Target, a pentapeptide repeat-containing protein from Alphaproteobacteria: MGRSEIHLPADWSKSAAGPSNRYEGKTFTGRVLLDGASFERCEFKGAVLIYAGGVPPRIANCSFVQTSFEFQDAAGRTLAFLQAMAAPSSGLSAVFKASFARLFGH

Starting antibody Fv (heavy chain H: and light chain L:, each numbered sequentially; target residues carry no prefix): VH: EVKLDETGGGLVQPGRPMKLSCVASGFEFLPNFLNWVRQSPEKGLEWVAQIFGSTTIAETYYSDSVKGRFTISRDDSKSSVYLQMNNLRVEDMGIYYCTGEEDDYLYWGQGTSVTVSS VL: DVVMTQTPLSLPVSLGDQASISCRSSQSLQSSFGNTYLRWYLQKPGQSPKVLIYKASNRESGVPDRFSGSGSGTDFTLKISRVEAEDLGVYFCSQDMRNPNTFGGGTKLEIK

Modelled complex:
Amino acid sequence: MGRSEIHLPADWSKSAAGPSNRYEGKTFTGRVLLDGASFERCEFKGAVLIYAGGVPPRIANCSFVQTSFEFQDAAGRTLAFLQAMAAPSSGLSAVFKASFARLFGH
Amino acid sequence: EVKLDETGGGLVQPGRPMKLSCVASGFEFLPNFLNWVRQSPEKGLEWVAQIFGSTTIAETYYSDSVKGRFTISRDDSKSSVYLQMNNLRVEDMGIYYCTGEEDDYLYWGQGTSVTVSS
Amino acid sequence: DVVMTQTPLSLPVSLGDQASISCRSSQSLQSSFGNTYLRWYLQKPGQSPKVLIYKASNRESGVPDRFSGSGSGTDFTLKISRVEAEDLGVYFCSQDMRNPNTFGGGTKLEIK
């Protein structure tokens, strides 16, 4: 599953509205908050992309160089819960895999 | 003013451990990339270890020459990066620099000298 | 890891000469966005390296215009149009296109 576009349900968070959240043709370094923002033809270089569980970003036709994700707040708590559920020792691993098979390109 | 200050170097015998520290000041946030780079007359500048990532997921990388012996770590609350060096060898001798990147500029500390001799 | 190869290892010059230093990478340093993530540094004795050029061709603030960087893909050149005494030292290239960042072996610019 390739991806220059990411869309999540709108009921996940408060929106971060405004025209200043639309970026085109820019290079970003460092820590970049994704919630409520739109990125078109941008590059992320040495960046940590932060999703806090707010309005999902739109990311299209972007380049990623030495870049990773960080999940904060509700998104961070959701990730921690999913990680615990996916652990073989949890007893929930099979349920987790069946429930989230779509994440991995099915 | 952005500064990286390394400490912890000195004389150590082969096979012994040593821990280097680097304190960052003047950054709004501790850089995402933090590295240790060493310099010797025989090999010049040699990348040693890197820590990159987030408070959720951090990635570490090691040169083959130190893998399994050295550990890089960071403590964002102290604006610090560390290099734990175990089982030191004579070929590990050199000046160790801490580096960090911000706004397309790679900052270097002044270096701390590590001498490995029996 | 990306291997960075510098030539020459030593470059003797007279003051006022043009100098040219080569750096080659084992993999392309150009992103799909078009940026090329190569840096050049100068290290003077007793000092840490200082950035001269970033993104292959951009001079860092305060760097004289006699320094120029060129190249793309895997082959890069640093030129000094008129060498001055303050330019003497060891020059390094580095890449930050792929983890981990890696360095060239250095080129010593010295008086004949």

All structures and outcomes here are computed predictions, not measurements, and real binding may differ.

## Design 1

Problem: L:N35 hydrogen-bonds to E43, while L:D96 holds K45 through a salt bridge and a backbone hydrogen bond. What is the expected binding outcome of L:N35D+L:D96Y?

Solution: Probably greatly diminished binding, with no reliable pose. Placing an acid beside E43 and removing the one that pairs with K45 likely spoils the charge match. The starting antibody remains our reference, the best design so far.

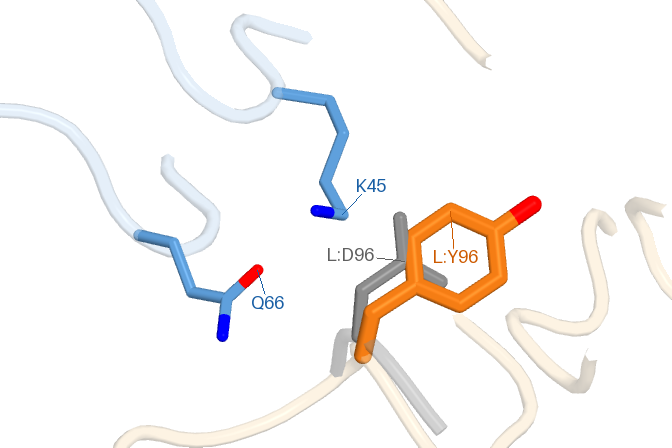
L:D96Y near K45 and Q66, with the old side chain gray, the new orange and target residues blue. Throughout, dashed lines are the polar contacts of just the one model drawn; a bond that most other predictions lack is treated as absent in the text.

## Design 2

Problem: L:S31 hydrogen-bonds to E43, and L:F33 lies against G25, R41, C42 and E43. Is L:S31T+L:F33N predicted to improve on the reference?

Solution: No, it is a large step backward, and no convincing complex forms. Small, polar asparagine may be a poor substitute for the ring's packing surface.

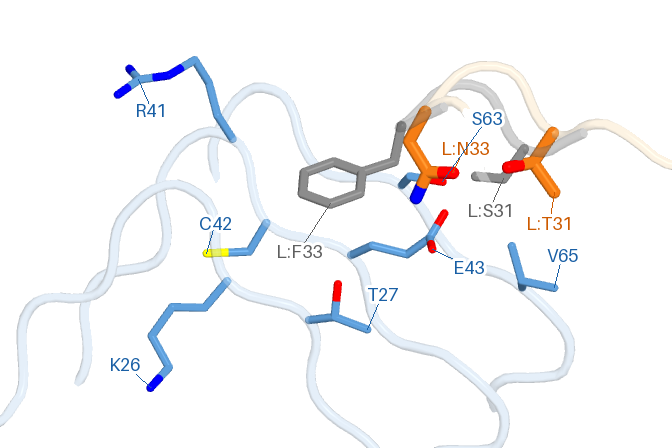
L:S31T+L:F33N overlaid on the reference pose, near R41, C42 and E43.

## Design 3

Problem: H:T55 grazes E70, and H:T56 hydrogen-bonds to the F71 backbone. Does H:T55E+H:T56S compromise predicted binding?

Solution: Yes, severely. The antibody's placement becomes uncertain, perhaps because the new glutamate repels E70, though serine may share the blame.

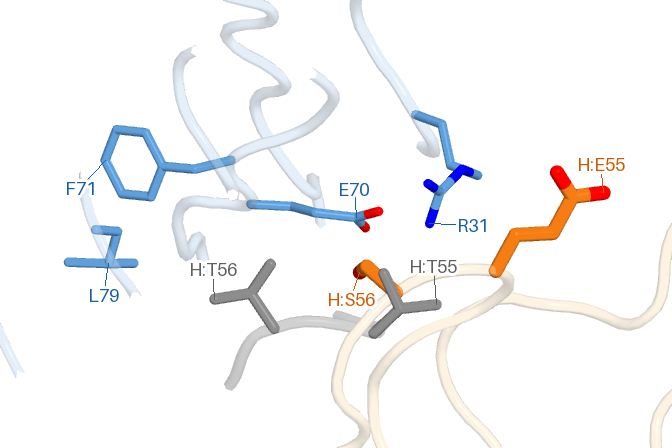
H:T55E+H:T56S overlaid on the reference pose, near E70 and F71.

## Design 4

Problem: Return to L:S31, bonded to E43, and L:F33, covering the patch around C42. Would L:S31Y+L:F33E be expected to lose grip?

Solution: Yes, its predicted grip loosens drastically, leaving no dependable pose. Tyrosine may crowd the site, and glutamate may repel E43.

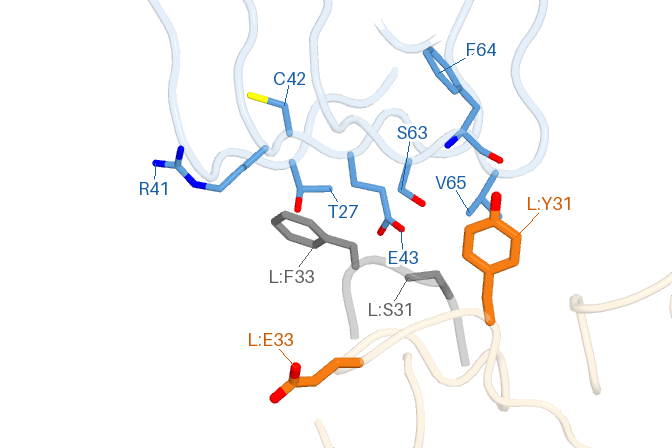
L:S31Y+L:F33E overlaid on the reference pose, near R41, E43 and S63.

## Design 5

Problem: H:F29 rests on R31 and H:F52 on Q66, T67 and S68, while L:Y37 bonds to E43 and contacts K45 and V65. Would H:F29L+H:F52V+L:Y37Q improve our predicted binding?

Solution: No, it is a major setback, with no trustworthy pose. Removing these rings probably costs packing, but we cannot single one out.

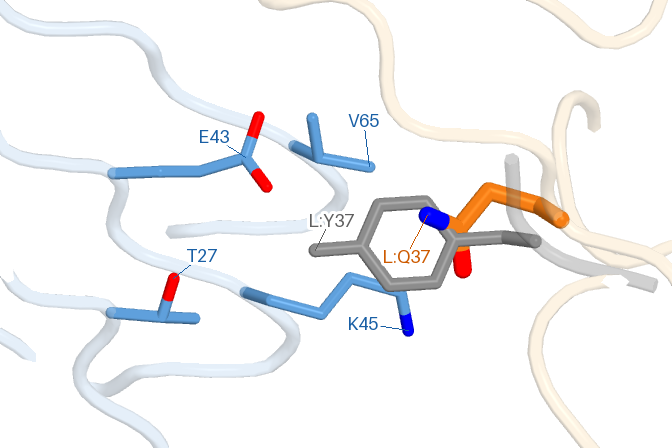
L:Y37Q overlaid on the reference pose, near E43, K45 and V65.

## Design 6

Problem: H:F33 contacts G46 and Q66, while L:S31 and L:S32 hydrogen-bond to E43 and S63, respectively. Does H:F33V+L:S31T+L:S32K reduce predicted affinity?

Solution: No, it seems to increase, and this becomes the reference. L:T31 keeps the E43 bond and adds packing there, whereas H:V33 and L:K32 only brush the target. Threonine's extra methyl may help, although its effect is not isolated.

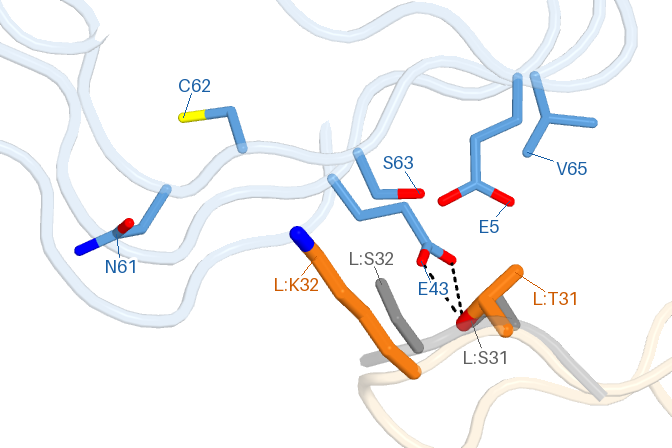
L:S31T+L:S32K near E43 and S63, with the old binder overlaid on the new pose.

## Design 7

Problem: H:F52 spans Q66 to S68, and L:R98 skims Q66. What binding outcome do we expect from H:F52L+L:R98Y?

Solution: Probably improved binding, so we carry both forward. H:L52 still meets Q66 and S68, L:Y98 makes no lasting contact, and the H:G53 and H:S54 backbones gain hydrogen bonds to S68. The smaller leucine may let this loop settle against the target strand.

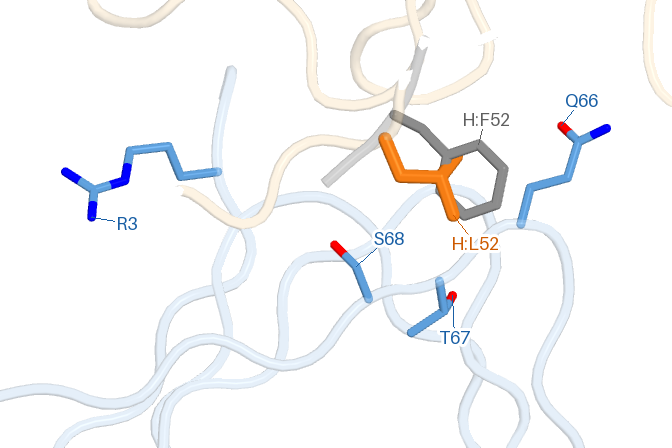
H:F52L beside Q66, T67 and S68.

## Design 8

Problem: H:T56 bonds to the F71 backbone and L:N99 to Q66, while L:F33 now covers R41 to E43, C62 and S63. Is H:T56S+L:F33L+L:N99P a predicted improvement?

Solution: No, a step backward. L:L33 meets G25 and E43, L:P99 rests on Q66, and H:S56 merely grazes Q83. Lost hydrogen bonds to F71 and Q66 plausibly contribute.

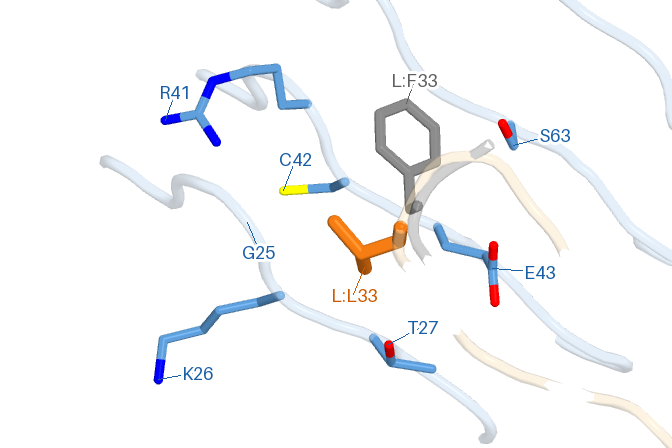
L:F33L beside G25, R41 and E43.

## Design 9

Problem: L:Q30 has no stable target contact, and L:F33 covers the patch around C42. Does L:Q30V+L:F33L compromise modelled binding?

Solution: No, it roughly matches the reference, which we keep. L:V30 stays uninvolved, and L:L33 contacts G25, C42 and E43. Leucine appears an adequate replacement for the ring, pointing to the other mutations in Design 8.

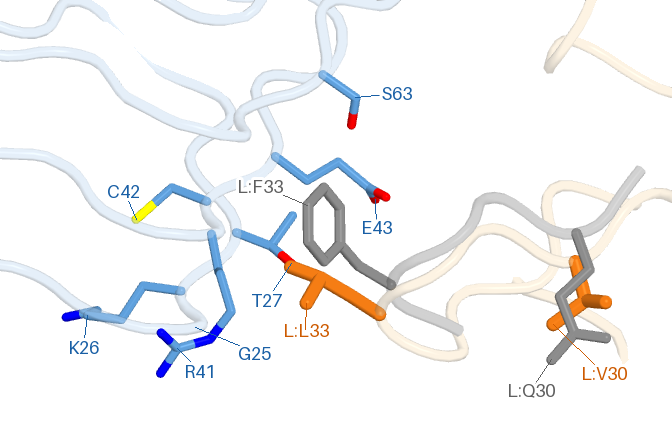
L:Q30V+L:F33L with G25, C42 and E43.

## Design 10

Problem: H:F29 touches R31, the H:G53 backbone bonds to S68, and L:F33 sits around C42. Would H:F29Y+H:G53Y+L:F33M be expected to lose grip?

Solution: Yes, its predicted grip loosens. H:Y29 retains R31, H:Y53 adds packing against V48 and E70, and L:M33 meets G25, R41 and E43. However, H:L52 leaves S68 and H:V33 leaves G46, so added bulk may displace neighbours.

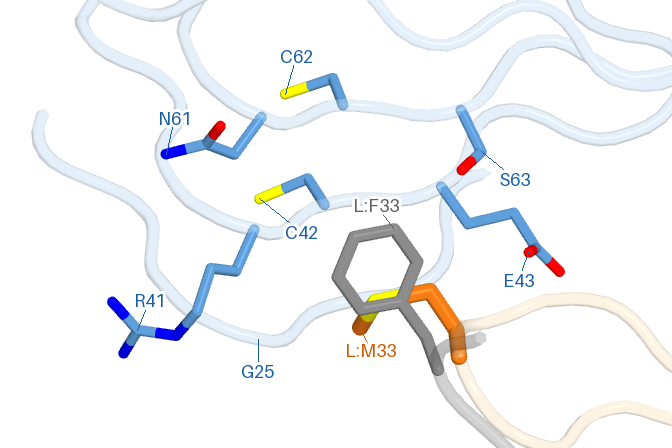
L:F33M beside G25, R41 and E43.

## Design 11

Problem: H:T56 hydrogen-bonds to the F71 backbone, and L:N35 to T27 and E43. Would switching to H:T56V+L:N35L improve our predicted binding?

Solution: No, it is a large setback. H:V56 only brushes Q83, and L:L35 leans on T27. The sizes are similar, so the likely fault is that these nonpolar side chains cannot hydrogen-bond.

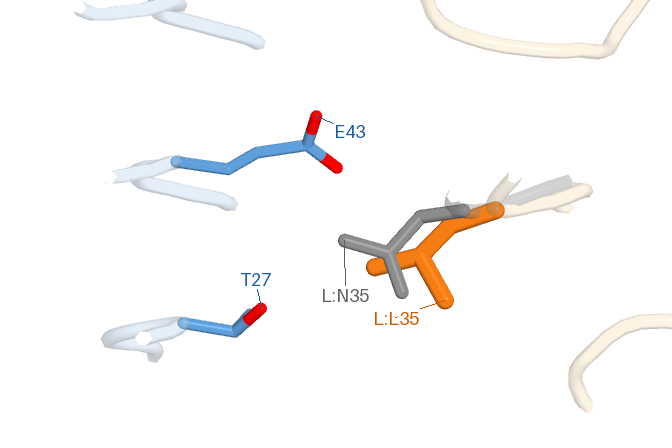
L:N35L beside T27 and E43.

## Design 12

Problem: L:F33 still covers the C42 patch, and L:P100 makes no persistent target contact. Does L:F33L+L:P100L reduce computed affinity?

Solution: No, it seems to increase, giving a new reference. L:L33 contacts G25 and E43, L:L100 stays off the target, and the L:Y98 backbone replaces L:N99 in bonding to Q66. Since Design 9 was neutral, removing proline may help indirectly by letting its loop adjust.

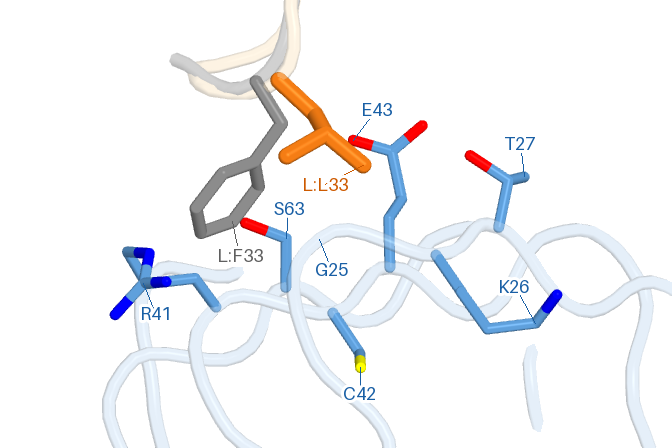
L:F33L with G25, C42 and E43.

## Design 13

Problem: H:L52 contacts Q66 and S68, L:Y37 engages E43, K45 and V65, and L:N101 bonds to Q66. What is the expected outcome of H:L52F+L:Y37L+L:N101I?

Solution: Probably much weaker binding, with no credible pose. Earlier references accommodate H:F52, so suspicion falls mainly on losing the polar partners of E43 and Q66.

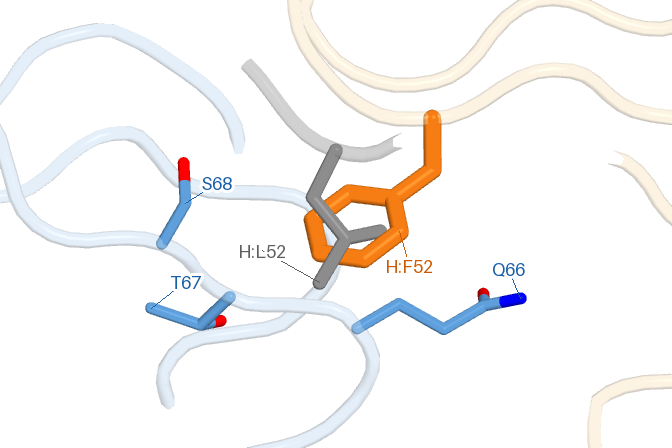
H:L52F beside Q66, T67 and S68.

## Design 14

Problem: H:S54 hydrogen-bonds to S68 and the F69 backbone, and H:T55 now bonds to E70. Is H:S54L+H:T55M predicted to beat the reference?

Solution: No, it falls behind. H:L54 contacts V48 and E70, H:M55 finds no steady partner, and H:T56 loses its F71 bond. Hydrophobic contact apparently cannot replace this polar network.

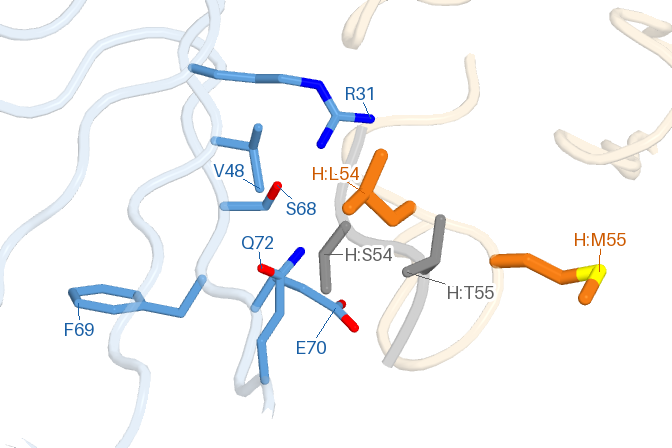
H:S54L+H:T55M near V48, F69 and E70.

## Design 15

Problem: H:D103 hydrogen-bonds to T29, and L:K32 lightly touches E5. Does H:D103L+L:K32F compromise predicted binding?

Solution: Yes, it does. H:L103 only skims T29 and G30, and L:F32 grazes R3, E43 and S63. These glancing contacts probably fail to repay the lost bond.

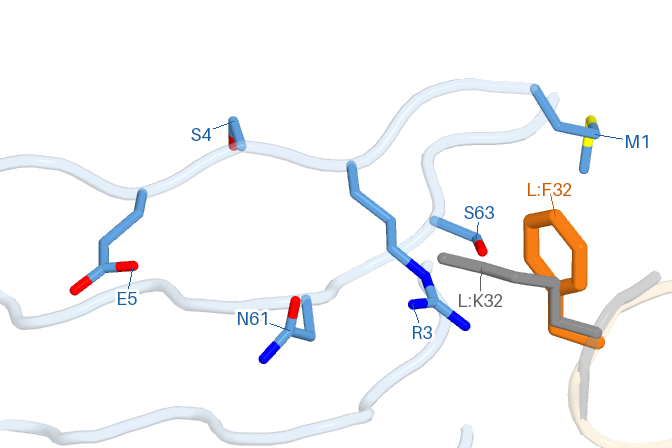
L:K32F near R3, E5 and S63.

## Design 16

Problem: H:N32 bonds to the G46 backbone and touches V48, H:G53 bonds to S68, and H:D104 brushes T29. Would H:N32F+H:G53F+H:D104E be expected to lose grip?

Solution: Yes, its modelled grip loosens sharply. Both rings reach V48 and H:E104 rests on T29, but H:S54 loses its bonds to S68 and F69. The rings may wedge that loop out of position.

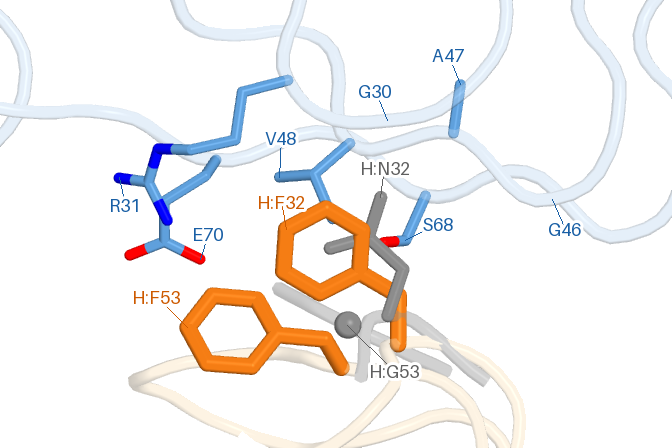
H:N32F+H:G53F near R31, V48 and E70.

## Design 17

Problem: L:T31 bonds to and presses against E43, L:L33 contacts G25 and E43, and L:L100 has no steady partner. Would reverting through L:T31S+L:L33F+L:L100P improve predicted binding?

Solution: No, it is a setback. L:F33 returns toward C62 and S63, L:S31 keeps only the hydrogen bond, and L:Y98 loses its Q66 bond. This fits the proposed benefits of threonine and of removing proline.

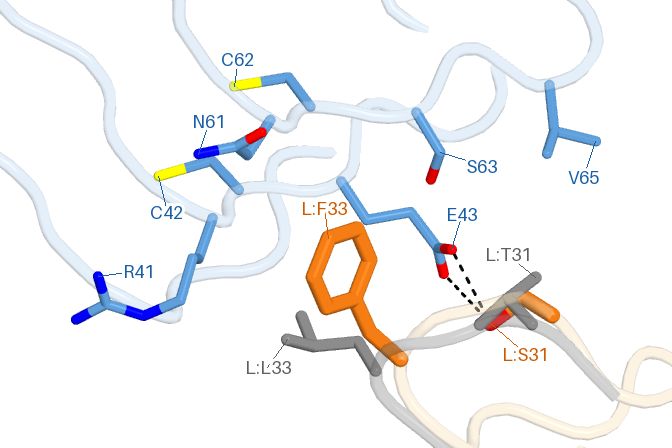
L:T31S+L:L33F near R41, E43 and S63.

## Design 18

Problem: The H:G53 backbone bonds to S68, while L:Y37 bonds to E43 and lies against K45 and V65. Does H:G53K+L:Y37V reduce predicted affinity?

Solution: Yes, it seems to fall steeply, and no reliable pose emerges. Valine lacks tyrosine's reach and hydroxyl, and lysine may crowd the heavy-chain loop; either could be responsible.

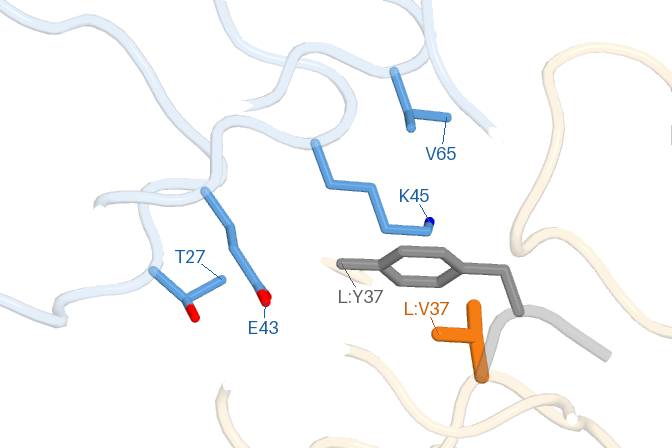
L:Y37V near E43, K45 and V65.

## What the target wants

The best overall is Design 12, carrying H:F33V+H:F52L+L:S31T+L:S32K+L:F33L+L:R98Y+L:P100L. It is predicted to bind far better than the start, with moderate confidence in its interface.

Its sequence: VH: EVKLDETGGGLVQPGRPMKLSCVASGFEFLPNVLNWVRQSPEKGLEWVAQILGSTTIAETYYSDSVKGRFTISRDDSKSSVYLQMNNLRVEDMGIYYCTGEEDDYLYWGQGTSVTVSS VL: DVVMTQTPLSLPVSLGDQASISCRSSQSLQTKLGNTYLRWYLQKPGQSPKVLIYKASNRESGVPDRFSGSGSGTDFTLKISRVEAEDLGVYFCSQDMYNLNTFGGGTKLEIK

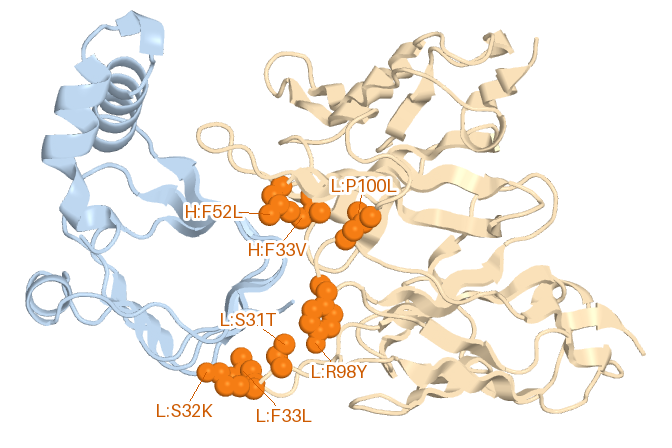
The final complex, with the target pale blue, the binder pale orange and side chains changed from the start as orange spheres.

Around E43, the predictions favor hydrogen-bond donors at L:T31, L:N35 and L:Y37, with a hydrophobic neighbour such as L:L33. They pair K45 with the acids L:D96 and H:E101, Q66 with L:N101 and the L:Y98 backbone, and T29 with H:D103. Leucine seems preferable to proline at L:100, despite making no steady contact.

Along S68 to F71, they favor leucine at H:52, glycine at H:53, and small hydroxyl-bearing residues at H:54 to H:56, with polar H:N32 nearby. Because the mutations come in groups, these individual preferences remain inferences. The predictions argue against acids beside E43 or E70, bulk at H:32 or H:53, removing L:Y37, and trading established hydrogen bonds for hydrophobic contact.